# Case study: a nanobody against an L7Ae/L30e/S12e/Gadd45 family protein

The target is a ribosomal L7Ae/L30e/S12e/Gadd45 family protein from Eubacteriales, and the binder is a nanobody. Both are numbered sequentially along the chains shown.

Target sequence: MDNRLLSLLGIARRAGKLCLGSDAVQETALKGGCPLILFASDLSPRTARTVLAAAAKGNVETATLRENMDEIGCAIGKRTGVIAVNDKGFAKKLLALNAED

Starting nanobody sequence: QVQLVESGGGLVQAGDSLRLSCAASGRTSFLLITAWFRQAPGKEREFVAAIILLDGSTYYADSVRGRFTISKDNAKNTVNLRMNSLKSEDTAIYYCAAITYGPLSELVEPESYKYWGQGTQVTVSS

Backbone model:
């Protein structure tokens, strides 16, 4: 059960570098952006549309995780489908891990 | 590993319709955007249409708007391009492409896409 992406996500949460939830992430995207927004694999289409619109306005990079909201919840202590990563270092590493096959 | 395979190309007459399919295999749940590009002989690869897989939003090049429809079939794990009112100018190799991340403003750029199919030829005769 060595999910390096989820482990790093947990570290980023404990370092205070994540913003969780649709409303907060939309606000972050619109107020100057952030390095990366992550979506859970099972995020509803309606929520995805709303957050993607905000990300587009903020020109924010987005990615969809392989992991669902339950797996994310176990890793970071809060079930969520939308995460903003507010640190370039964590964002770069998370993106790289998500791109691995 | 994500693999994309196009099908449905062929030779048709101007005014005809054709339906292309892009079958995705492997772990595709993390794909963000699937798009169609095309490349005519002697020309650069150009954007045709894209769909955002999470919310179903679609985008079209001006040259195909109103004639082409991109859609997804989650049960078959395919993205389809329905091409109506075909013109000789639509003759090209059509490529399916996908990306996992990136600003939506870059969805028209071929360089933004990580996964590519082999292409399927569409030829429209006058």
């Amino acid at each position: 059960m060595d999910n390096r992406l989820l482990s790093l996500l947990g570290i980023a949460r404990r370092a205070g570098k994540l913003c969780l939830g649709s409303d907060a992430v939309q606000e972050t995207a619109l107020k100057g952006g952030c390095p990366l927004i992550l979506f859970a694999s099972d995020l509803s289409p309606r929520t995805a549309r709303t957050v993607l619109a905000a990300a587009a306005k903020g020109n924010v990079e987005t990615a969809t995780l392989r992991e669902n909201m339950d797996e994310i919840g176990c890793a970071i202590g809060k079930r969520t489908g939308v995460i903003a990563v507010n640190d370039k270092g964590f964002a770069k590493k998370l993106l790289a891990l998500n791109a691995e096959d | 590993q994500v693999q994309l395979v196009e099908s449905g190309g062929g030779l048709v007459q101007a005014g005809d319709s054709l339906r292309l399919s892009c079958a995705a295999s492997g772990r595709t749940s993390f794909l963000l955007i699937t798009a169609w590009f095309r490349q005519a002989p002697g020309k650069e690869r150009e954007f045709v249409a894209a769909i955002i897989l999470l919310d179903g939003s679609t985008y079209y090049a001006d040259s195909v708007r109103g004639r082409f429809t991109i859609s997804k079939d989650n049960a078959k794990n395919t993205v389809n391009l329905r091409m109506n009112s075909l013109k000789s100018e639509d003759t090209a190799i059509y490529y399916c492409a996908a990306i996992t991340y990136g600003p939506l403003s870059e969805l028209v750029e071929p360089e933004s896409y990580k996964y590519w199919g082999q292409g399927t030829q569409v030829t429209v005769s006058s």

The structures and binding outcomes described here are all computed, not measured, and experiments might show something different.

1. Here's my read on D to G at position 55 together with Y to S at position 115: probably a loss in affinity. Position 55 is in the nanobody's CDR2, where D55 packs on the target's P45, A48 and R49 and its backbone hydrogen-bonds to R49. Y115, in CDR3, only grazes the target's D101. With both swaps the model finds no placement it trusts, so the new contacts can't be read. Glycine has no side chain to pack and serine gives up an aromatic ring, which may explain the drop, but the pair can't be separated. The working design is still the starting one.

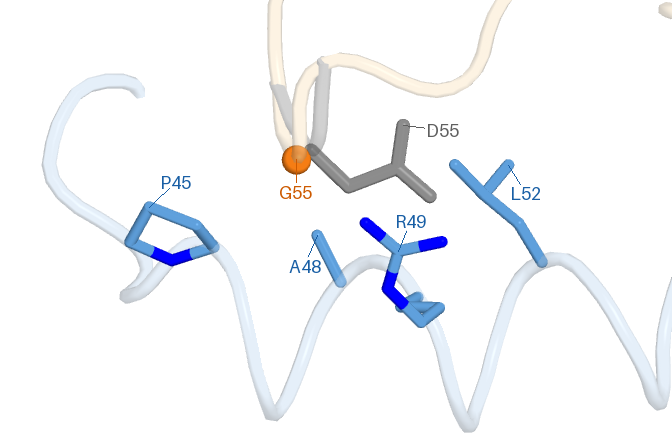
D55G, with the old side chain in gray, the new residue in orange and the target's P45, A48, R49 and L52 in blue. Dashes in these pictures mark polar contacts in a single prediction; a bond that most other predictions lack is treated as absent in the text.

2. When L to F at position 32 and L to I at position 54 are applied together, contact with the target should strengthen. Position 32 is in CDR1 and position 54 in CDR2. L32 packs on the target's T62 alone, whereas F32 reaches F39, L52 and T62. I54 keeps the contacts L54 had, on F39 and A48. Elsewhere, the nanobody's Y101 now also packs on E61. The larger aromatic side chain at 32 plausibly covers more of this greasy patch, though nothing here isolates it from the swap at 54. Both swaps are carried into the working design.

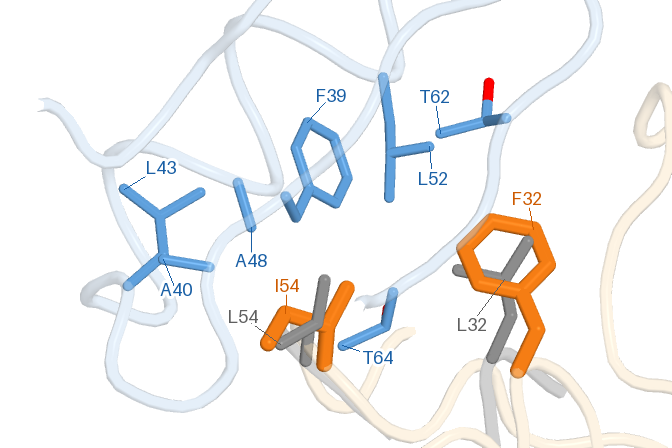
L32F and L54I beside the target's F39, A48, L52 and T62.

3. With F in place of I at position 54, the variant's engagement with the target likely fades, and by a wide margin. In the working design this CDR2 side chain packs on the target's F39 and A48. The phenylalanine variant yields no pose firm enough to show where the ring would go. Both residues are hydrophobic, so the difference is mainly one of size and shape; the inference is that the space beside F39 and A48 suits a compact side chain and not a bulky ring. I54 stays in the working design.

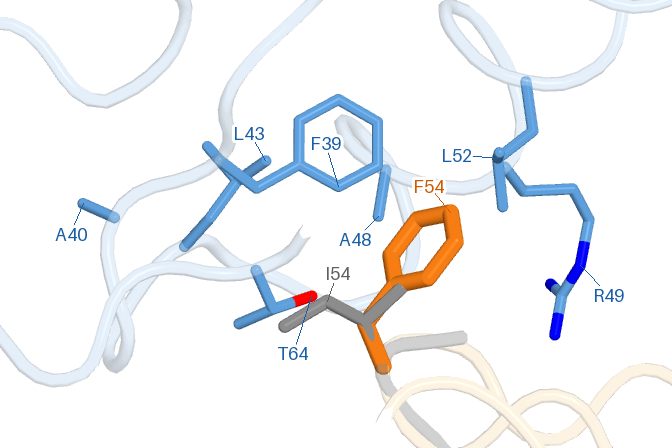
I54F laid onto the working design's pose, near the target's F39, A48 and L52.

4. If F to N at position 30 goes ahead, the working design will probably be outperformed as a binder of the target. This CDR1 residue lies against a target loop. F30 packs on the target's R66; N30 packs on both L65 and R66, and its side chain hydrogen-bonds to the backbone of N98. One contact is lost elsewhere, the packing of the nanobody's D55 on P45. A small polar side chain seems to suit this spot better than an aromatic ring, probably because it can hydrogen-bond where the ring could not. N30 joins the working design.

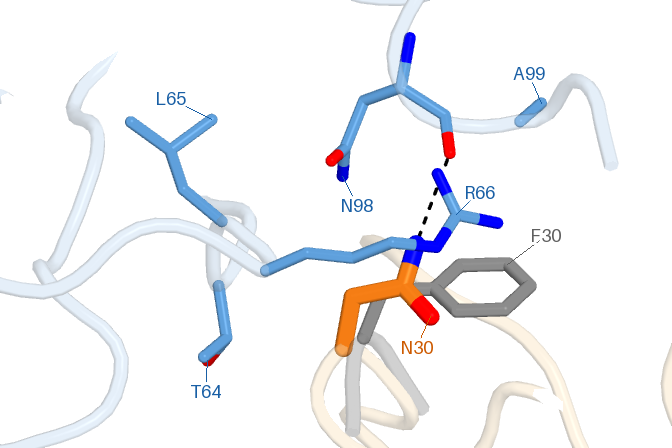
F30N beside the target's L65, R66 and N98.

5. For binding to the target, N to E at position 30 is predicted to be strongly detrimental. The swap replaces the CDR1 asparagine that packs on the target's L65 and R66 and bonds to the backbone of N98. With glutamate there, the model no longer commits to a binding pose. On charge alone, an acidic group near the target's R66 might look welcome, so simple charge pairing doesn't account for the result. A tentative reading is that the longer, charged side chain can't take over asparagine's hydrogen bond. The working design keeps N30.

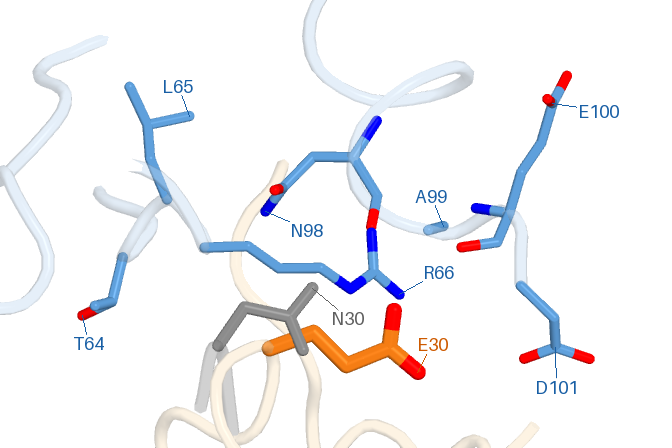
N30E laid onto the working design's pose, near the target's L65, R66 and N98.

6. The next variant was built from the working design with S to R at position 29 and F to P at position 32. Toward the target, it is predicted to be much the weaker binder. Both positions are in CDR1. S29 makes only marginal contact with the target's S41, T64, L65 and R66, while F32 packs on F39, L52 and T62. No reliable pose emerges for the double variant. Proline has no aromatic ring to cover those three residues, and arginine would bring positive charge towards R66; either could contribute, and the model doesn't say which matters more. Neither swap is kept.

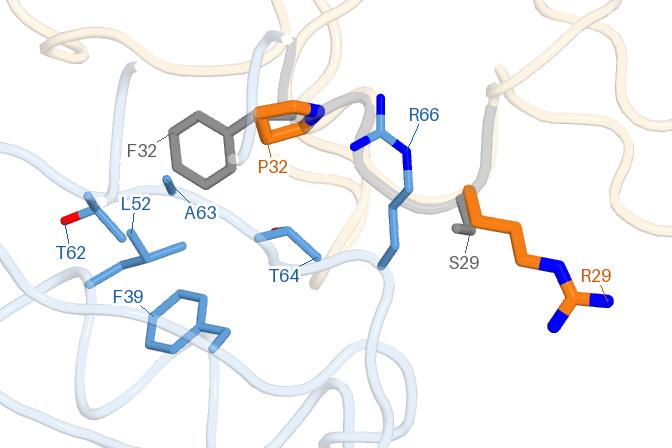
S29R and F32P laid onto the working design's pose, near the target's F39, L52, T62 and R66.

7. Here's my read on K to F at position 114: probably a large loss in affinity. K114 is near the end of CDR3, and its side chain hydrogen-bonds to the backbone of the target's A99. The phenylalanine variant gives no dependable pose, so where the ring would sit is unknown. What is certain is that a phenylalanine side chain can't form a hydrogen bond of this kind, and losing it is a reasonable, if partial, explanation. K114 remains in the working design.

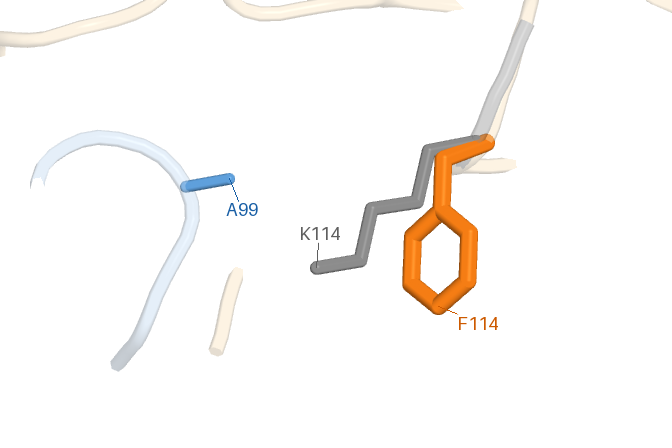
K114F laid onto the working design's pose, near the target's A99.

8. When K to L at position 114 is applied, contact with the target should weaken considerably. Here the pose can be read, and it shows leucine making no lasting contact with the target where lysine bonded to the backbone of A99. The nanobody's R27 picks up packing on D101, which evidently doesn't make up for the loss. Leucine is smaller than phenylalanine but just as unable to hydrogen-bond through its side chain, so the missing polar group is the likelier problem. The working design is unchanged.

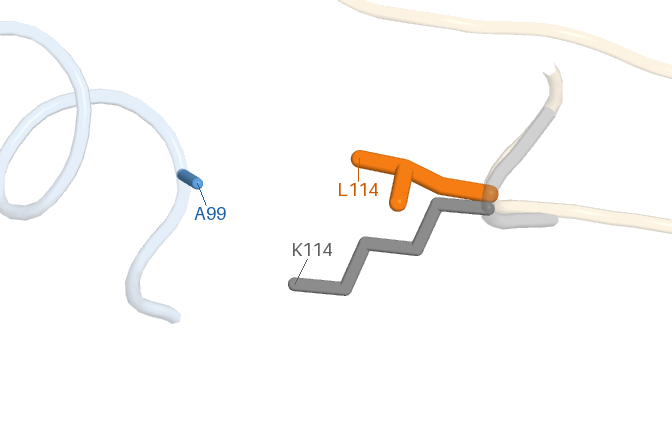
K114L beside the target's A99.

9. With Y in place of R at position 27, the variant's engagement with the target likely fades. R27, in CDR1, is an odd-looking contact: it packs on the target's R66 although the two carry like charge. Tyrosine removes that clash of charges, yet it only brushes R66, and the nanobody's N30 loses its packing on L65. The inference is that the packing arginine provides is worth more here than relief from the repulsion. R27 stays in the working design.

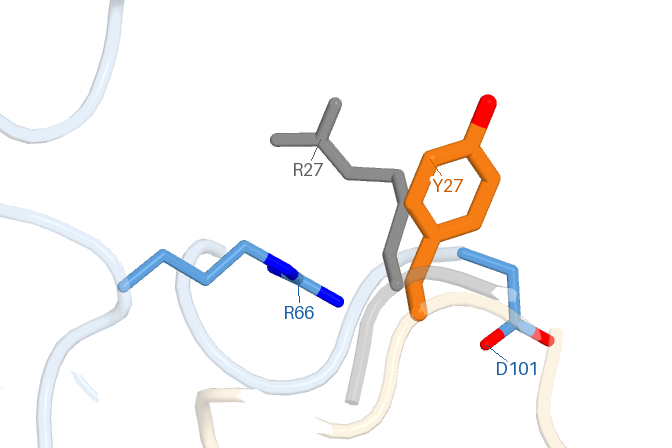
R27Y beside the target's R66 and D101.

10. If K to I at position 114 goes ahead, the working design will probably remain the better binder of the target, and by a large margin. Isoleucine, like any purely hydrocarbon side chain, can't replace the lysine's hydrogen bond to the backbone of the target's A99, and it settles into no steady contact of its own. The nanobody's N30 also loses its packing on L65. This outer edge of CDR3 seems to call for a polar group that can reach the target, not for greasy bulk. K114 is retained.

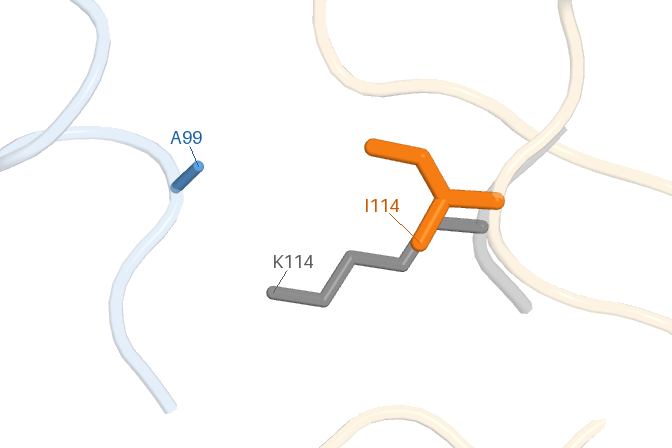
K114I beside the target's A99.

11. For binding to the target, D to Q at position 55 with T to Y at position 100 is predicted to be detrimental. At 55, in CDR2, the glutamine keeps aspartate's packing on the target's A48, R49 and L52 and adds P45. At 100, in CDR3, threonine and tyrosine alike touch the target only lightly. The changes elsewhere are mixed. The nanobody's R27 gains packing on A99 and hydrogen bonds to the backbones of A99 and E100, but Q1 leaves D101, N30 leaves L65 and F32 leaves F39. Those scattered losses may outweigh the gains, though the cause can't be pinned on either swap. The working design stands.

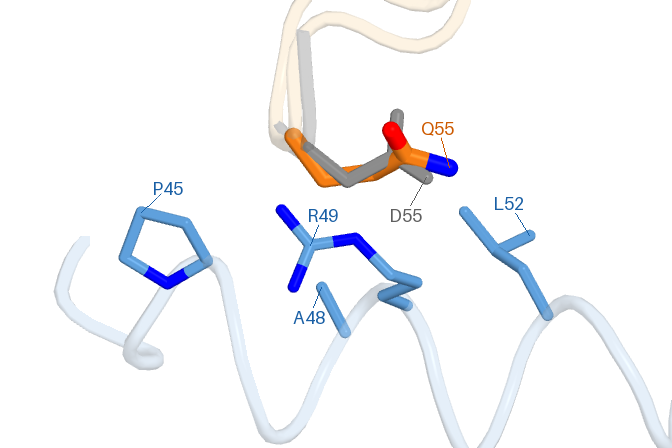
D55Q beside the target's P45, A48, R49 and L52.

12. This variant was built from the working design with F to R at position 32 and D to E at position 55. Toward the target, it is predicted to be far the weaker binder. F32 packs on the target's F39, L52 and T62, and D55 packs on A48, R49 and L52. The combined variant leaves the model without a trustworthy pose. Swapping an aromatic ring for a charged side chain beside F39 and L52 is a poor match in polarity, which may be the main fault, but this variant alone can't show it. Neither swap is carried forward.

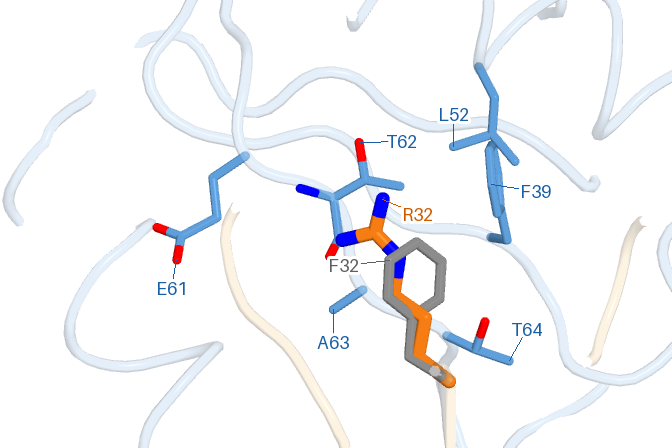
F32R laid onto the working design's pose, near the target's F39, L52 and T62.

13. Here's my read on D to E at position 55 alone: probably no real difference. The glutamate keeps the packing on the target's A48, R49 and L52, adds P45, forms a salt bridge with R49 and makes a backbone hydrogen bond to the same residue. On paper that is a richer set of contacts, and they don't explain why the prediction fails to improve. The result does help in reading the previous variant: since this swap alone costs nothing noticeable, the arginine at 32 is the likelier source of that loss. With no gain, D55 stays in the working design.

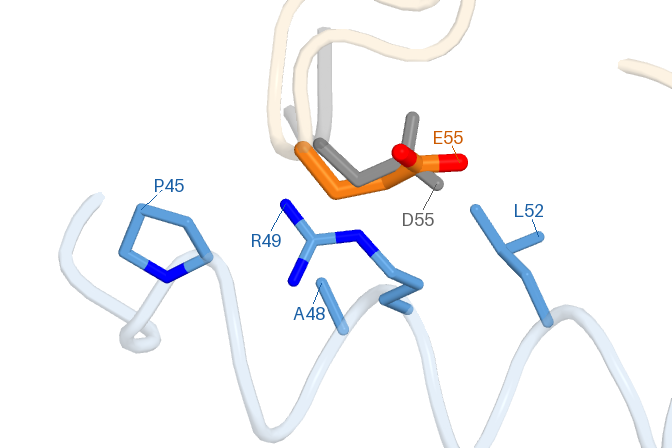
D55E beside the target's P45, A48, R49 and L52.

14. When G to R at position 102 and K to D at position 114 are applied together, contact with the target should weaken severely. Both are in CDR3. G102 pairs with the target's T62 backbone to backbone, and K114's side chain bonds to the backbone of A99. No confident arrangement is found for the variant. Arginine puts a long, charged side chain where there was none, and aspartate reverses the charge at 114 close to the target's acidic D101. Either could do harm, and their shares can't be told apart. The working design keeps both original residues.

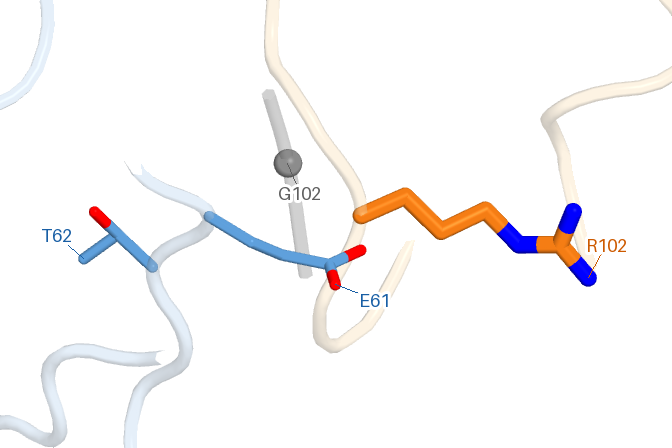
G102R laid onto the working design's pose, near the target's E61 and T62.

15. With K in place of N at position 30 and R in place of D at position 55, the variant's engagement with the target likely fades, and heavily. N30 packs on the target's L65 and R66 and bonds to the backbone of N98; D55 packs on A48, R49 and L52. The model can't place the double variant with any assurance. Each swap sets a positive side chain near a target arginine, R66 for one and R49 for the other, so like-charge repulsion is a fair inference for the pair. Both are dropped.

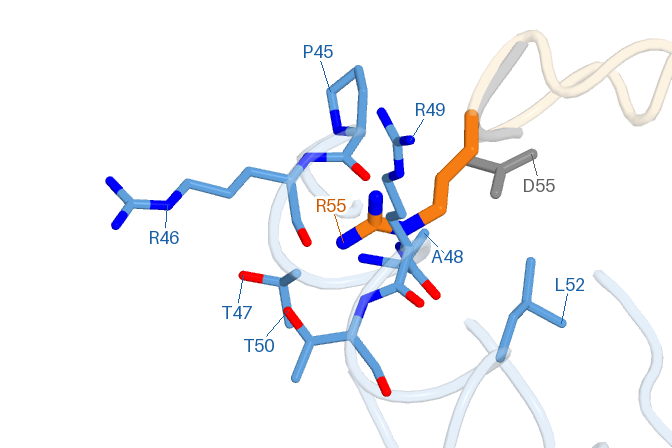
D55R laid onto the working design's pose, near the target's P45, A48, R49 and L52.

16. If F to E at position 32 and T to P at position 100 go ahead, the working design will probably remain the better binder of the target by a wide margin. F32 covers the target's F39, L52 and T62 from CDR1, while T100, in CDR3, is only in passing contact with A63, T64, N98 and A99. Again no pose is secure enough to interpret. A negative charge is ill suited to the hydrophobic surface of F39 and L52, which probably contributes, though the proline may matter too. The working design is unaltered.

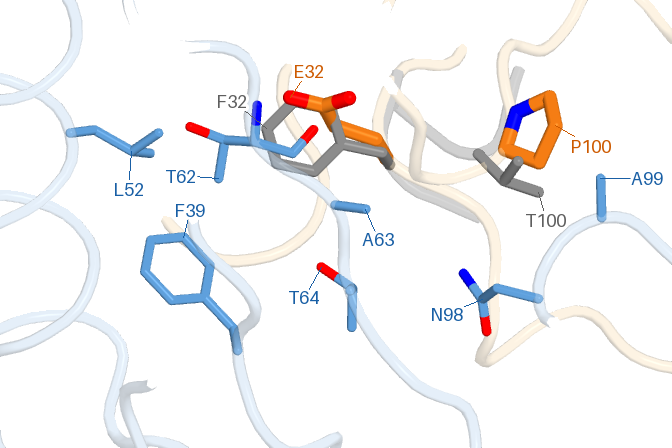
F32E and T100P laid onto the working design's pose, near the target's F39, L52, T62 and A63.

17. For binding to the target, Y to S at position 101 is predicted to be strongly beneficial. In CDR3, Y101 packs on the target's E61, A63 and L95. S101 gives up L95, still packs on A63 and makes a hydrogen bond to E61. Around it, the nanobody's D55 regains packing on P45, while F32 loses F39. A small polar side chain appears to sit better beside E61 than a large ring does, but these modest contact changes don't fully explain so large a predicted gain. S101 enters the working design.

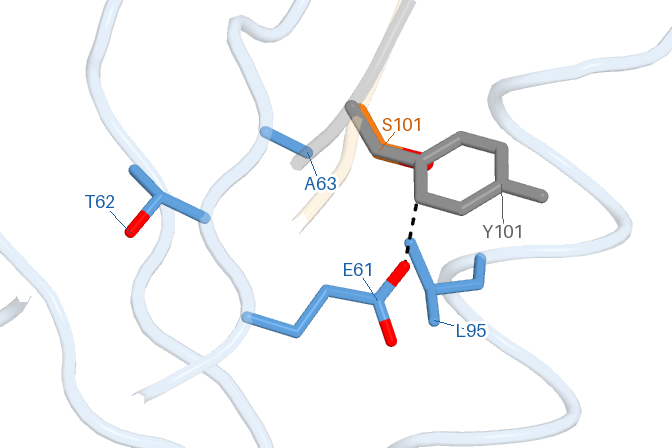
Y101S beside the target's E61, A63 and L95.

18. The variant with D to A at position 55 and L to I at position 107 was built from the working design. Toward the target, it is predicted to be neither stronger nor weaker. A55 still packs on the target's A48 and R49 and makes a backbone hydrogen bond to R49, but it loses P45 and L52. Position 107, in CDR3, has no steady target contact before or after. Elsewhere the nanobody's N30 gains a hydrogen bond to N98, F32 returns to F39 and I52 packs on L52. These gains may offset the smaller side chain at 55. The working design carries on as it was.

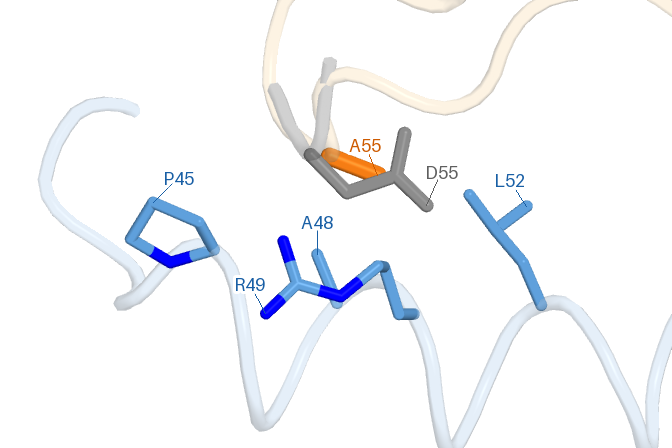
D55A beside the target's P45, A48, R49 and L52.

19. Here's my read on D to Y at position 55: probably a loss in affinity. D55 packs on the target's P45, A48, R49 and L52; the tyrosine holds on to P45 and R49 but loses A48 and L52. A bigger side chain thus ends up with fewer partners, which suggests that the ring is too bulky to settle close to the helix surface here. The working design keeps D55.

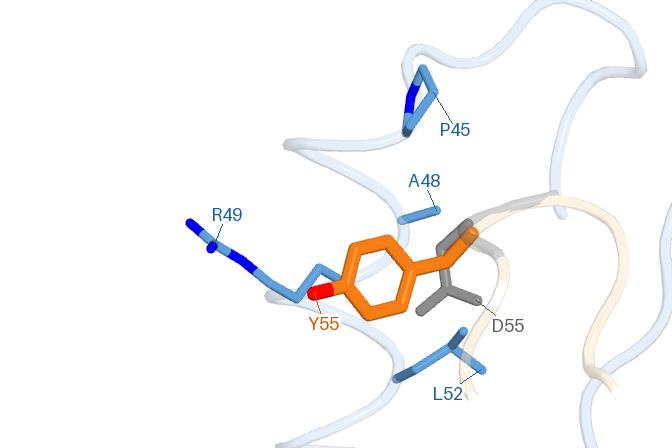
D55Y beside the target's P45, A48, R49 and L52.

The best design overall is therefore the working design that took in S101. It differs from the starting nanobody by L32F, L54I, F30N and Y101S, and is predicted to bind far better than the start, with a confidently modelled interface.

Final nanobody sequence: QVQLVESGGGLVQAGDSLRLSCAASGRTSNLFITAWFRQAPGKEREFVAAIILIDGSTYYADSVRGRFTISKDNAKNTVNLRMNSLKSEDTAIYYCAAITSGPLSELVEPESYKYWGQGTQVTVSS

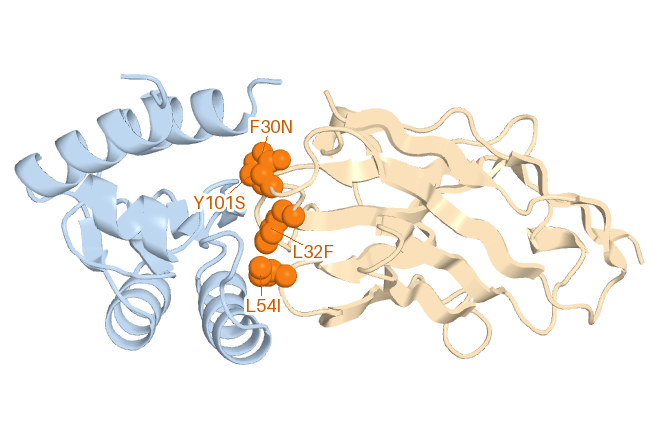
The whole final complex, with the target in pale blue, the nanobody in pale orange and the swapped side chains as orange spheres.

**What this target wants from a binder**

The predictions favor a binder that matches a small hydrophobic patch at its center and makes polar contacts around it. Facing the target's F39, L52 and T62, position 32 does best with phenylalanine. Proline, arginine and glutamate there all came with large predicted losses, always alongside a second swap, though the one paired with arginine looked harmless alone. Position 54, against F39 and A48, favors compact isoleucine, and phenylalanine is clearly disfavored.

At position 30, beside L65, R66 and N98, the predictions favor asparagine over both phenylalanine and glutamate; lysine also fared badly, but only in company. R27 is worth keeping over tyrosine despite its like charge with R66. At position 101, near E61 and A63, small polar serine is strongly preferred to tyrosine.

K114 is the firmest requirement at the edge. It bonds to the backbone of A99 and, in the final model, forms a salt bridge with D101. Each hydrophobic replacement tried alone is predicted to be very costly, and aspartate failed too, in a pair. Position 55 is more forgiving: glutamate is tolerated, and alanine seems to be, but tyrosine is disfavored, and arginine did badly together with lysine at 30.

G102's backbone pairing with T62 and S105's hydrogen bond to N59 look worth preserving, although S105 was never varied and G102 only in a pair. Above all, the predictions advise against charge on the hydrophobic patch, bulky rings at 54 and 55, and the loss of the lysine at 114.